The target was a calcium-binding protein from Acidobacteriota bacterium.

Target sequence: MAESILNDLMQQLQGGGIGEISKTLGLNDDQVSSVVTAAMPALMGAFSRNAGSQSGADALFGALAGKHSGSILGDVVGALAGGKNADTGILKHAFGAKQSGVEQALSAGSGVDMASVGKIMAMVAPLVMGALGKAQRTQGLDASGTAAMIQQEGRVAQQQAPQAMDMLGKLLDADGDGDVMDDLGKLGSSLLGSFLK

Starting minibinder sequence: STPLERLKRKYFRAYRIVSKEVREKLRKSKLSTGEKLQVFSLFQMGAKAILIRKAKKMGASKKELKQAAKEASEEASKIRKLFIKELKQ

Computed backbone of the complex, before any changes:
Amino acid sequence: MAESILNDLMQQLQGGGIGEISKTLGLNDDQVSSVVTAAMPALMGAFSRNAGSQSGADALFGALAGKHSGSILGDVVGALAGGKNADTGILKHAFGAKQSGVEQALSAGSGVDMASVGKIMAMVAPLVMGALGKAQRTQGLDASGTAAMIQQEGRVAQQQAPQAMDMLGKLLDADGDGDVMDDLGKLGSSLLGSFLK
Amino acid sequence: STPLERLKRKYFRAYRIVSKEVREKLRKSKLSTGEKLQVFSLFQMGAKAILIRKAKKMGASKKELKQAAKEASEEASKIRKLFIKELKQ
Repeated sequence: MAESILNDLMQQLQGGGIGEISKTLGLNDDQVSSVVTAAMPALMGAFSRNAGSQSGADALFGALAGKHSGSILGDVVGALAGGKNADTGILKHAFGAKQSGVEQALSAGSGVDMASVGKIMAMVAPLVMGALGKAQRTQGLDASGTAAMIQQEGRVAQQQAPQAMDMLGKLLDADGDGDVMDDLGKLGSSLLGSFLK
Repeated sequence: STPLERLKRKYFRAYRIVSKEVREKLRKSKLSTGEKLQVFSLFQMGAKAILIRKAKKMGASKKELKQAAKEASEEASKIRKLFIKELKQ
């Protein structure tokens, strides 16, 4: 149930949205697809973490009720055209200080430069918010019900994803000359330490 | 063989070894099945990022980077399917 929101949006992106982002930014579809595939769960995890505090939940509910009706989902390709609905404010609220580390990790994993990663994330973020707003309105949820829906979408592991991606980005920024075995070992240890206390 | 081919061979050997350790620790943990798969997906994404960063630094072309990313994603898909089966046991 909870994962169907992201799955529905991803299918619409596959149906033409990735191509529109590629056209807008001068990237190929594989590059954009790689970024979007990882960015959507990162965004959802960030929203789920924010929904875990009362002030974050209230802010999310207000934004969804007031601004993100889900009408943007009626024409995802049109909504992406020219980057016209790109919204860096959503990224700033979702990720806070972790935004640059998340962008670094996505950049390294996709081969897309960080500026383009930031633009892709800004273009996708209103769509994720629109999907949440549509679900909130369809189910008639109040603030606490909305927070529960968002937290159900982002499980505990997903809630830690922005922090883990920030750590990965910083690790990759530090050194590119290390041995592959050591680097993968450090990655594995870091993720396990973050999630398995 | 080329330096890139040697990097890829080292990567896939290391990936198999380290991912097995990560899967074992996740299997034994108290996380839900969905959480275990999500954490493993983060490991797989980060491992691919490490490969691509190192290939870029040695001067791999855009075509070579795309191919390396494709190969890493194919291996990741195989290992993820294995992990799903392991979690059902």

Every structure and binding outcome here is a prediction drawn from a modeled interface, not a measurement.

## Round 1: A47Y+K66T

There was reason to expect that A47Y+K66T made binding much weaker, so the starting design stayed. The binder's A47, on helix 2, had only grazed target L184 and L187, while its K66, on helix 3, made no steady contact. The variant could not be placed on the target with confidence. Tyrosine may have been too bulky beside those leucines, though neither mutation was tested alone.

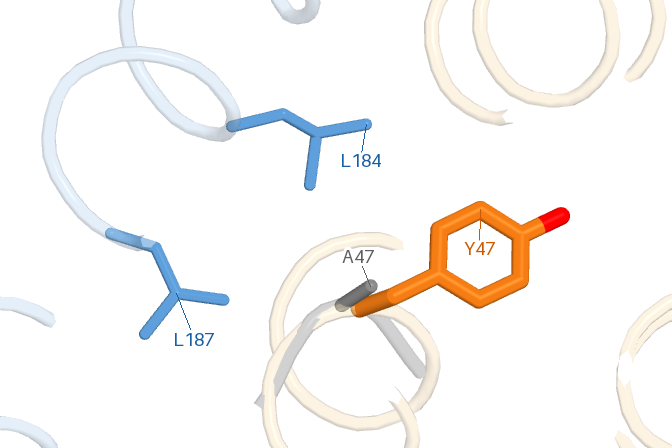
A47Y laid onto the earlier design's pose near target L184 and L187, with the old side chain gray, the new one orange and target residues blue. Throughout, dashed lines are the polar contacts of just the one model drawn; a bond that most other predictions lack is treated as absent in the text.

## Round 2: G34S+Q44N

Scoring G34S+Q44N suggested better predicted binding, and the variant became the best design so far. On binder helix 2, G34 had only brushed target R155, whereas serine rested against target Q11 and hydrogen-bonded to its backbone. Binder position 44 went from no steady contact to a light touch on target D30.

Nearby, binder L37, Q38 and S41 picked up target Q14, M10 and S33, respectively, while binder M45 and A49 let go of target M165 and A108. The helix seemed to have settled differently, and either mutation could have contributed.

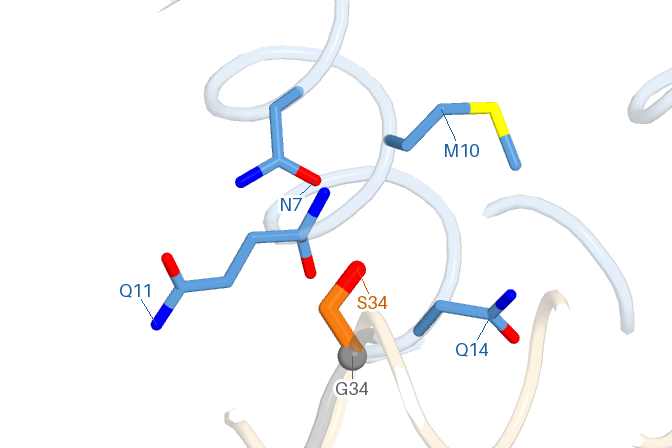
G34S near target M10, Q11 and Q14, with the old binder laid onto the new pose.

## Round 3: V39E+S77K

The V39E+S77K variant's predicted affinity sank far below that of the best design so far, and the pair was dropped. Binder V39, on helix 2, had leaned on target F195, and binder S77, on helix 3, on target N28. Afterward, no reliable binding arrangement emerged. Pressing a negative charge against a nonpolar ring was a plausible cause, but the lysine could also have mattered.

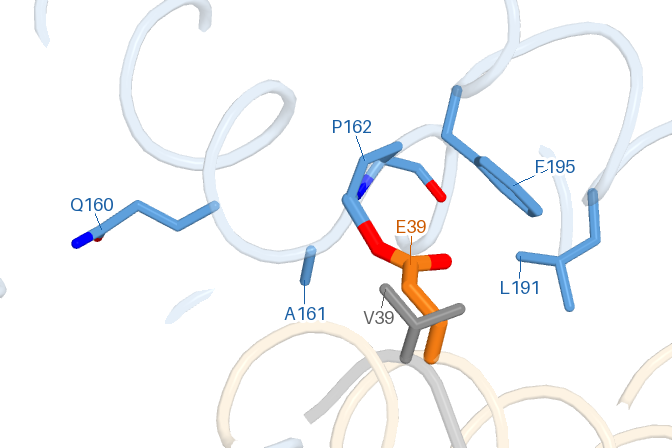
V39E beside target A161, L191 and F195.

## Round 4: S73Q

S73Q, when placed in the best design so far, shifted predicted binding unfavorably and was not kept. Glutamine preserved this helix 3 position's hydrogen bond to target D30 and added packing against target Q31. However, binder K48 lost its salt bridge to target D30, and binder A76 and S77 came away from target D30 and N28. The longer side chain probably held its neighbors off this polar patch.

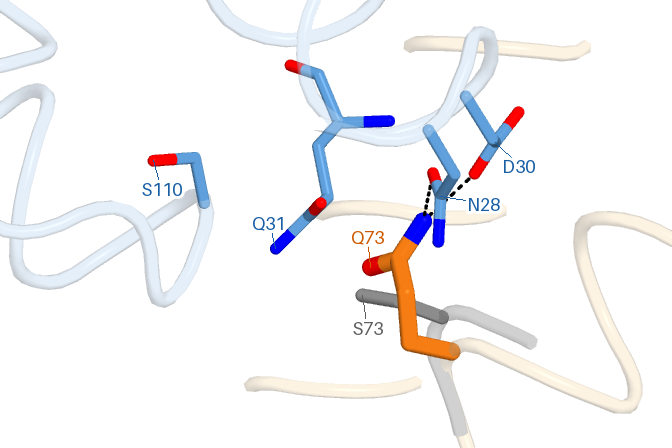
S73Q near target N28, D30 and Q31.

## Round 5: M45S+K57H

With M45S+K57H, both on helix 2, the binder was predicted to rank far below the best design so far, which stayed in place. Binder M45 had packed against target S34, G109 and S110; serine offered just a hydrogen bond to target S34. Histidine kept binder K57's hydrogen bond to the backbone of target D175 but lost the packing on target G176.

Binder K48 and S73 also lost their links to target D30, and binder K54 its bond to target G176. This round alone could not divide the cost between the mutations.

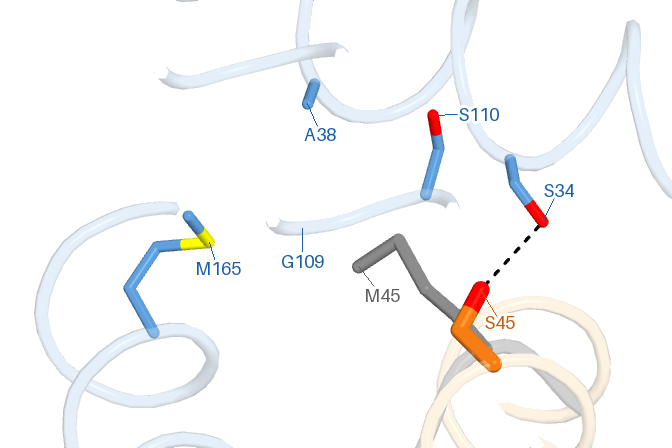
M45S beside target S34, G109 and S110.

## Round 6: V39A

There was reason to expect that V39A made binding neither stronger nor weaker, and valine was retained. Alanine still reached target F195 from helix 2, and the binder's loop residue L31 joined it there, while binder S29 and L42 lost target L196 and L191. A smaller nonpolar side chain apparently sufficed at this position.

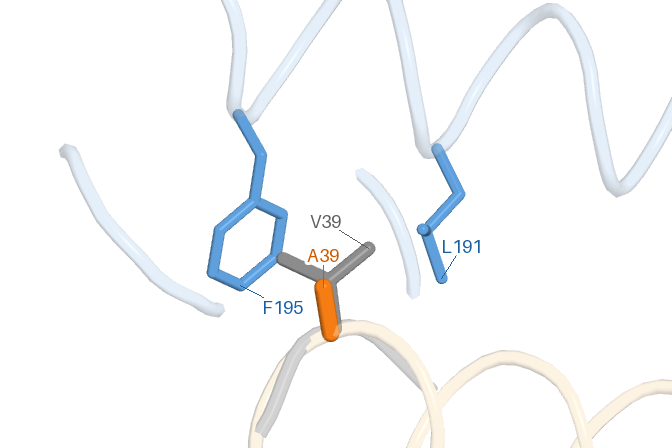
V39A next to target L191 and F195.

## Round 7: L26K+S34P

Scoring L26K+S34P suggested poorer predicted binding, so neither mutation was carried forward. On binder helix 1, lysine lay against target L192 as leucine had. On helix 2, proline still touched target Q11 but lost the hydrogen bond to its backbone, consistent with proline having neither a hydroxyl nor a backbone NH to donate. Binder S29 and L31 also released target L196, and binder M45 lost target G109. Either substitution might have unsettled the loop between them.

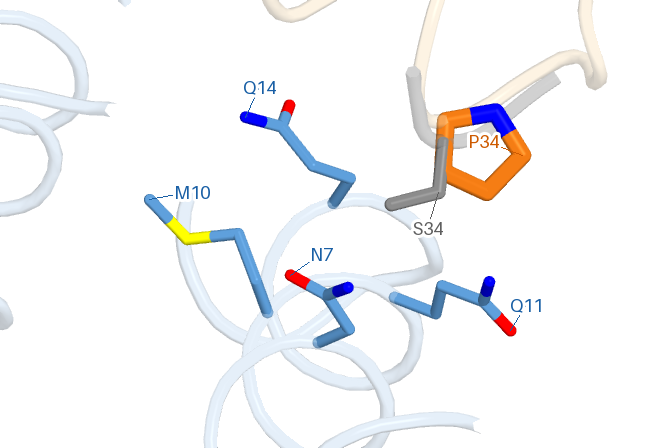
S34P near target M10, Q11 and Q14.

## Round 8: M45S

The M45S variant's computed affinity fell far below that of the best design so far, and methionine stayed. Serine again traded packing on target S34, G109 and S110 for a hydrogen bond to target S34. Binder A49 lost target L172, and binder S73 lost its bond to target D30.

M45S was therefore enough to produce a large drop without round 5's K57H. A small polar group seemingly could not replace nonpolar bulk in the middle of helix 2.

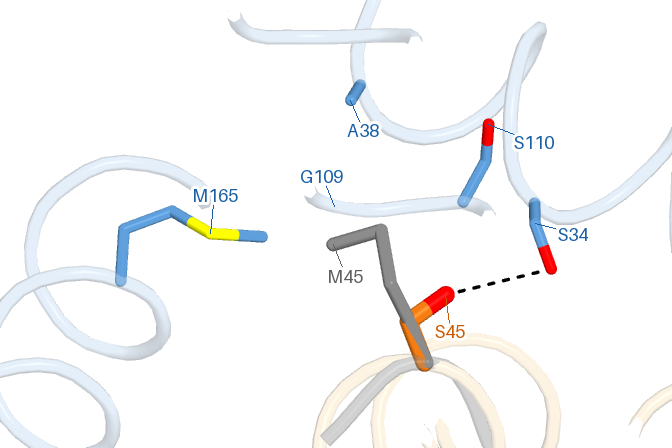
M45S among target S34, A38, G109, S110 and M165.

## Round 9: L7E+K54E

Placing L7E+K54E in the best design so far left predicted binding about where it was, and the pair was not adopted. Binder position 7, on helix 1, only skimmed target V180 either way. On helix 2, K54 had formed a salt bridge with target D183, packed on V180 and bonded to the backbones of target G176 and G178. Glutamate gave these up and put a like charge near D183.

Binder R53, however, took over the salt bridge and moved its hydrogen bond from the backbone of target L172 to that of L171. This neighbor may have cushioned the charge reversal.

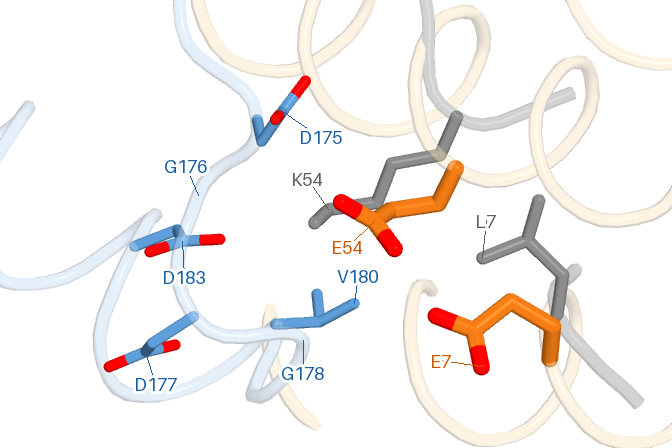
K54E and L7E with target G176, G178, V180 and D183.

## Round 10: Q38L+A47W

With Q38L+A47W, the binder was expected to rank far below the best design so far, and both helix 2 mutations were discarded. Binder Q38 had hydrogen-bonded to target N7 and packed against M10, while binder A47 sat lightly by target L184 and L187. The variant had no dependable modeled placement. Leucine's side chain could not have made glutamine's hydrogen bond, and tryptophan echoed the bulky ring of round 1. Crowding at position 47 looked plausible, but was never isolated.

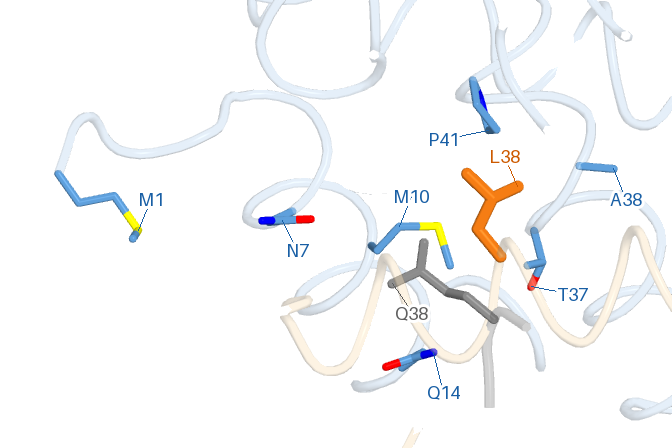
Q38L near target N7, M10 and Q14.

## Round 11: K81F

There was reason to expect that K81F neither strengthened nor weakened binding, so lysine remained. Binder K81, on helix 3, had made only glancing contact with target D29, and phenylalanine found no steady partner. The position probably lay too far toward the edge of the interface for a ring to help.

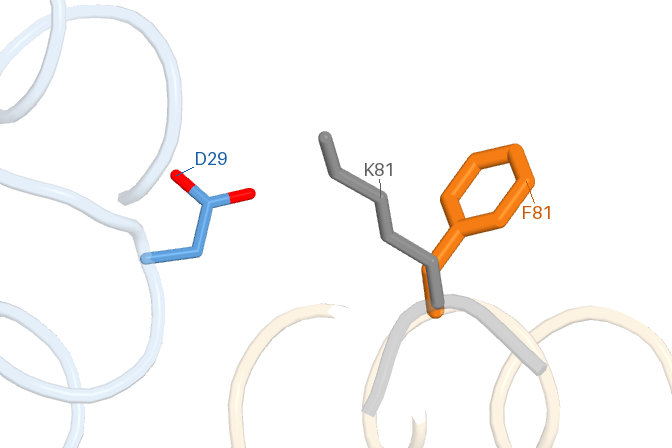
K81F with target D29.

## Round 12: S29T+F43I

Scoring S29T+F43I pointed to poorer modeled binding, and the pair was set aside. Threonine kept the binder loop's contact with target L196. On helix 2, F43 had spread across target L187, G188 and L191, whereas isoleucine reached only L191. Binder V18 and L42 also lost target G185 and A164.

Glycine leaves a shallow hollow on a helix, which a flat ring can cover well. That made F43I the likelier cause, although S29T could not be excluded.

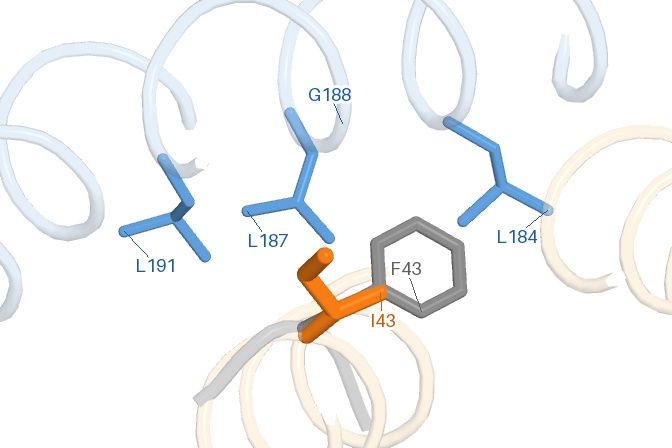
F43I beside target L187, G188 and L191.

## Round 13: L42W

The L42W variant's predicted affinity rose above that of the best design so far, and the mutation was carried forward. Leucine, on binder helix 2, had touched target T37, A164, L191 and F195. Tryptophan kept those partners and added target A38, A161, M165 and L168, although binder M45 lost target G109. The large indole ring appeared to fill a mostly nonpolar pocket between target helices that leucine had only partly occupied.

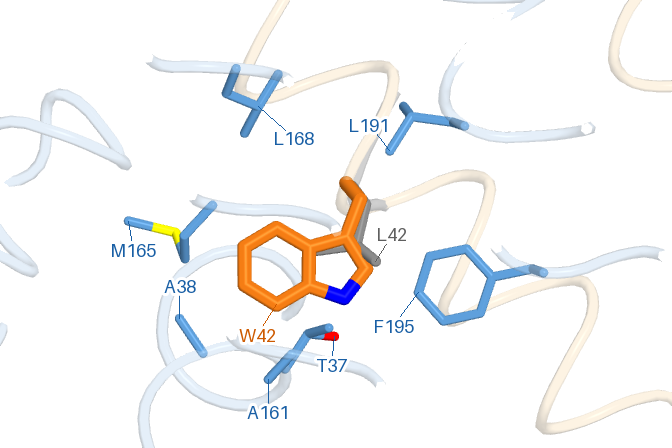
L42W among target T37, A38, A161, M165, L168, L191 and F195.

## Round 14: M45I+E74D

M45I+E74D, added to the best design so far, shifted predicted binding favorably, and both mutations were kept. On binder helix 2, isoleucine held methionine's contact with target S34 and also reached target T37. On helix 3, E74 had scarcely met target N28, but the shorter aspartate hydrogen-bonded to it. Binder I50 lost target L184. The gain could have come from snugger nonpolar packing, a better-placed carboxylate or both.

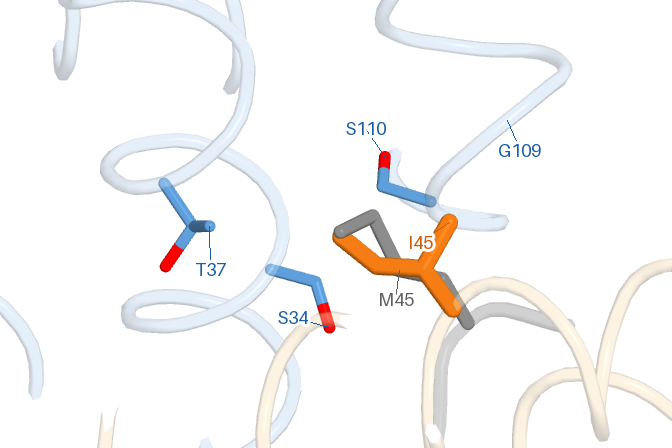
M45I beside target S34, T37, G109 and S110.

## Round 15: N44T+A49Y

With N44T+A49Y, both on helix 2, the binder was predicted to rank far below the best design so far, and the pair was dropped. Binder N44 had by now formed a hydrogen bond with target D30, which threonine merely brushed. Binder S73 lost its bond to D30 too.

Tyrosine packed against target L172, which alanine had hardly reached, while binder I50 regained target L184 and binder R80 engaged target S33. These additions apparently could not offset the disruption around D30, or perhaps strain from the larger ring.

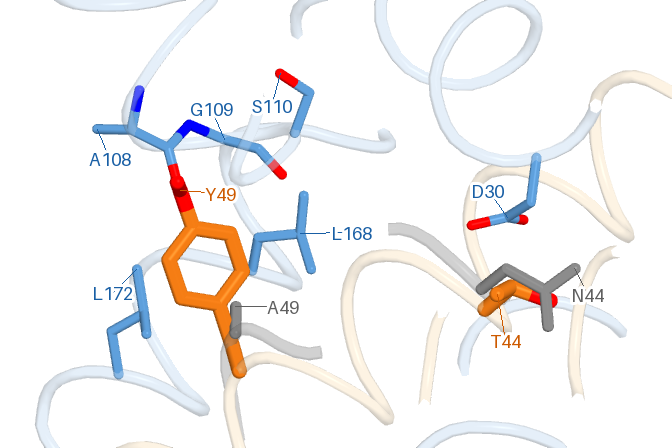
A49Y and N44T with target D30, G109 and L172.

## Round 16: W42I

There was reason to expect that W42I made binding weaker, so tryptophan stayed. Isoleucine retained target T37, L191 and F195 but no longer reached target A38, A161, A164 or M165. Binder S34 also lost its hydrogen bond to target Q11, though binder I50 recovered target L184. Together with round 13, this suggested that the pocket facing helix 2 suited a broad ring better than a smaller branched side chain.

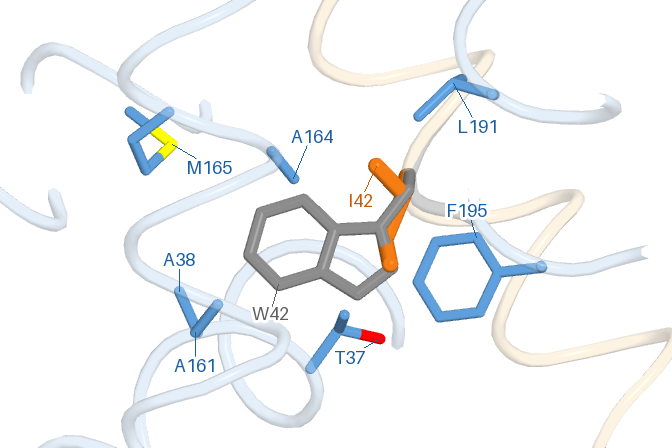
W42I among target T37, A38, A161, A164, M165, L191 and F195.

## Round 17: L26Y+A49L

Scoring L26Y+A49L suggested poorer predicted binding, and neither mutation was kept. On binder helix 1, tyrosine preserved leucine's contact with target L192, and also packed on target G188 and bonded to its backbone. On helix 2, the new leucine turned a faint touch on target L172 into packing against both L172 and G109.

Binder V18 moved from target G185 to M181, and binder K30 and L31 gained target L196 and F195, but binder V22 and S29 lost target L192 and L196. The added bulk may have displaced well-seated neighbors, though these mixed contacts did not clearly explain the decline.

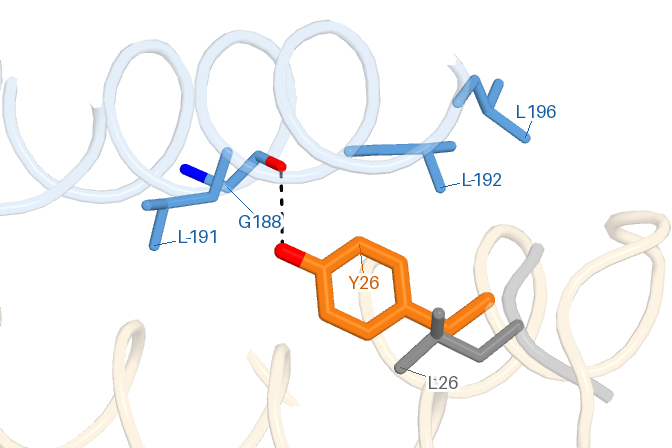
L26Y near target G188, L192 and L196.

## The resulting design

The best design overall came from round 14. It carried G34S+L42W+Q44N+M45I+E74D and was predicted to bind far better than the start, with a confidently modeled interface.

Final sequence: STPLERLKRKYFRAYRIVSKEVREKLRKSKLSTSEKLQVFSWFNIGAKAILIRKAKKMGASKKELKQAAKEASDEASKIRKLFIKELKQ

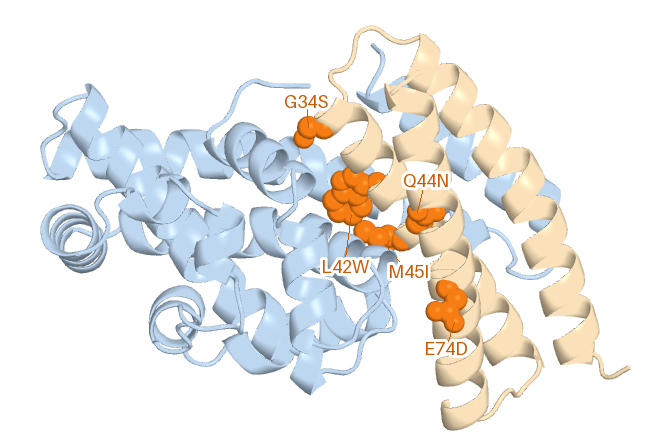
The whole final complex, with the target pale blue, the binder pale orange and the side chains that differ from the start as orange spheres.

## What the target wanted

The predictions favored a nonpolar center on binder helix 2. The clearest evidence was for tryptophan at position 42, reaching from target T37 and A38 to M165 and F195, and for a substantial nonpolar side chain, methionine or isoleucine, at 45. Binder F43 covered target L187, G188 and L191, while valine or alanine served at binder position 39. Alongside them, binder Y11, A14, I17, V18, V22 and L26 lined the target's nonpolar stretch from V180 to L192, though most went untested.

Around that center, the favored designs used short polar side chains: binder S34 for the backbone of target Q11, binder N44 and S73 for target D30, and binder D74 for target N28. Binder K48 added a salt bridge to D30, and several declines coincided with lost bonds to that residue. Changes at binder positions 7, 54 and 81 made little predicted difference.

The predictions argued against shrinking binder position 42, putting serine at 45 or lengthening 73 to glutamine. With less certainty, because the mutations came in pairs, they also disfavored large rings at 47, extra bulk at 49, negative charge at 39, proline at 34, lysine or tyrosine at 26, and losing the ring at 43.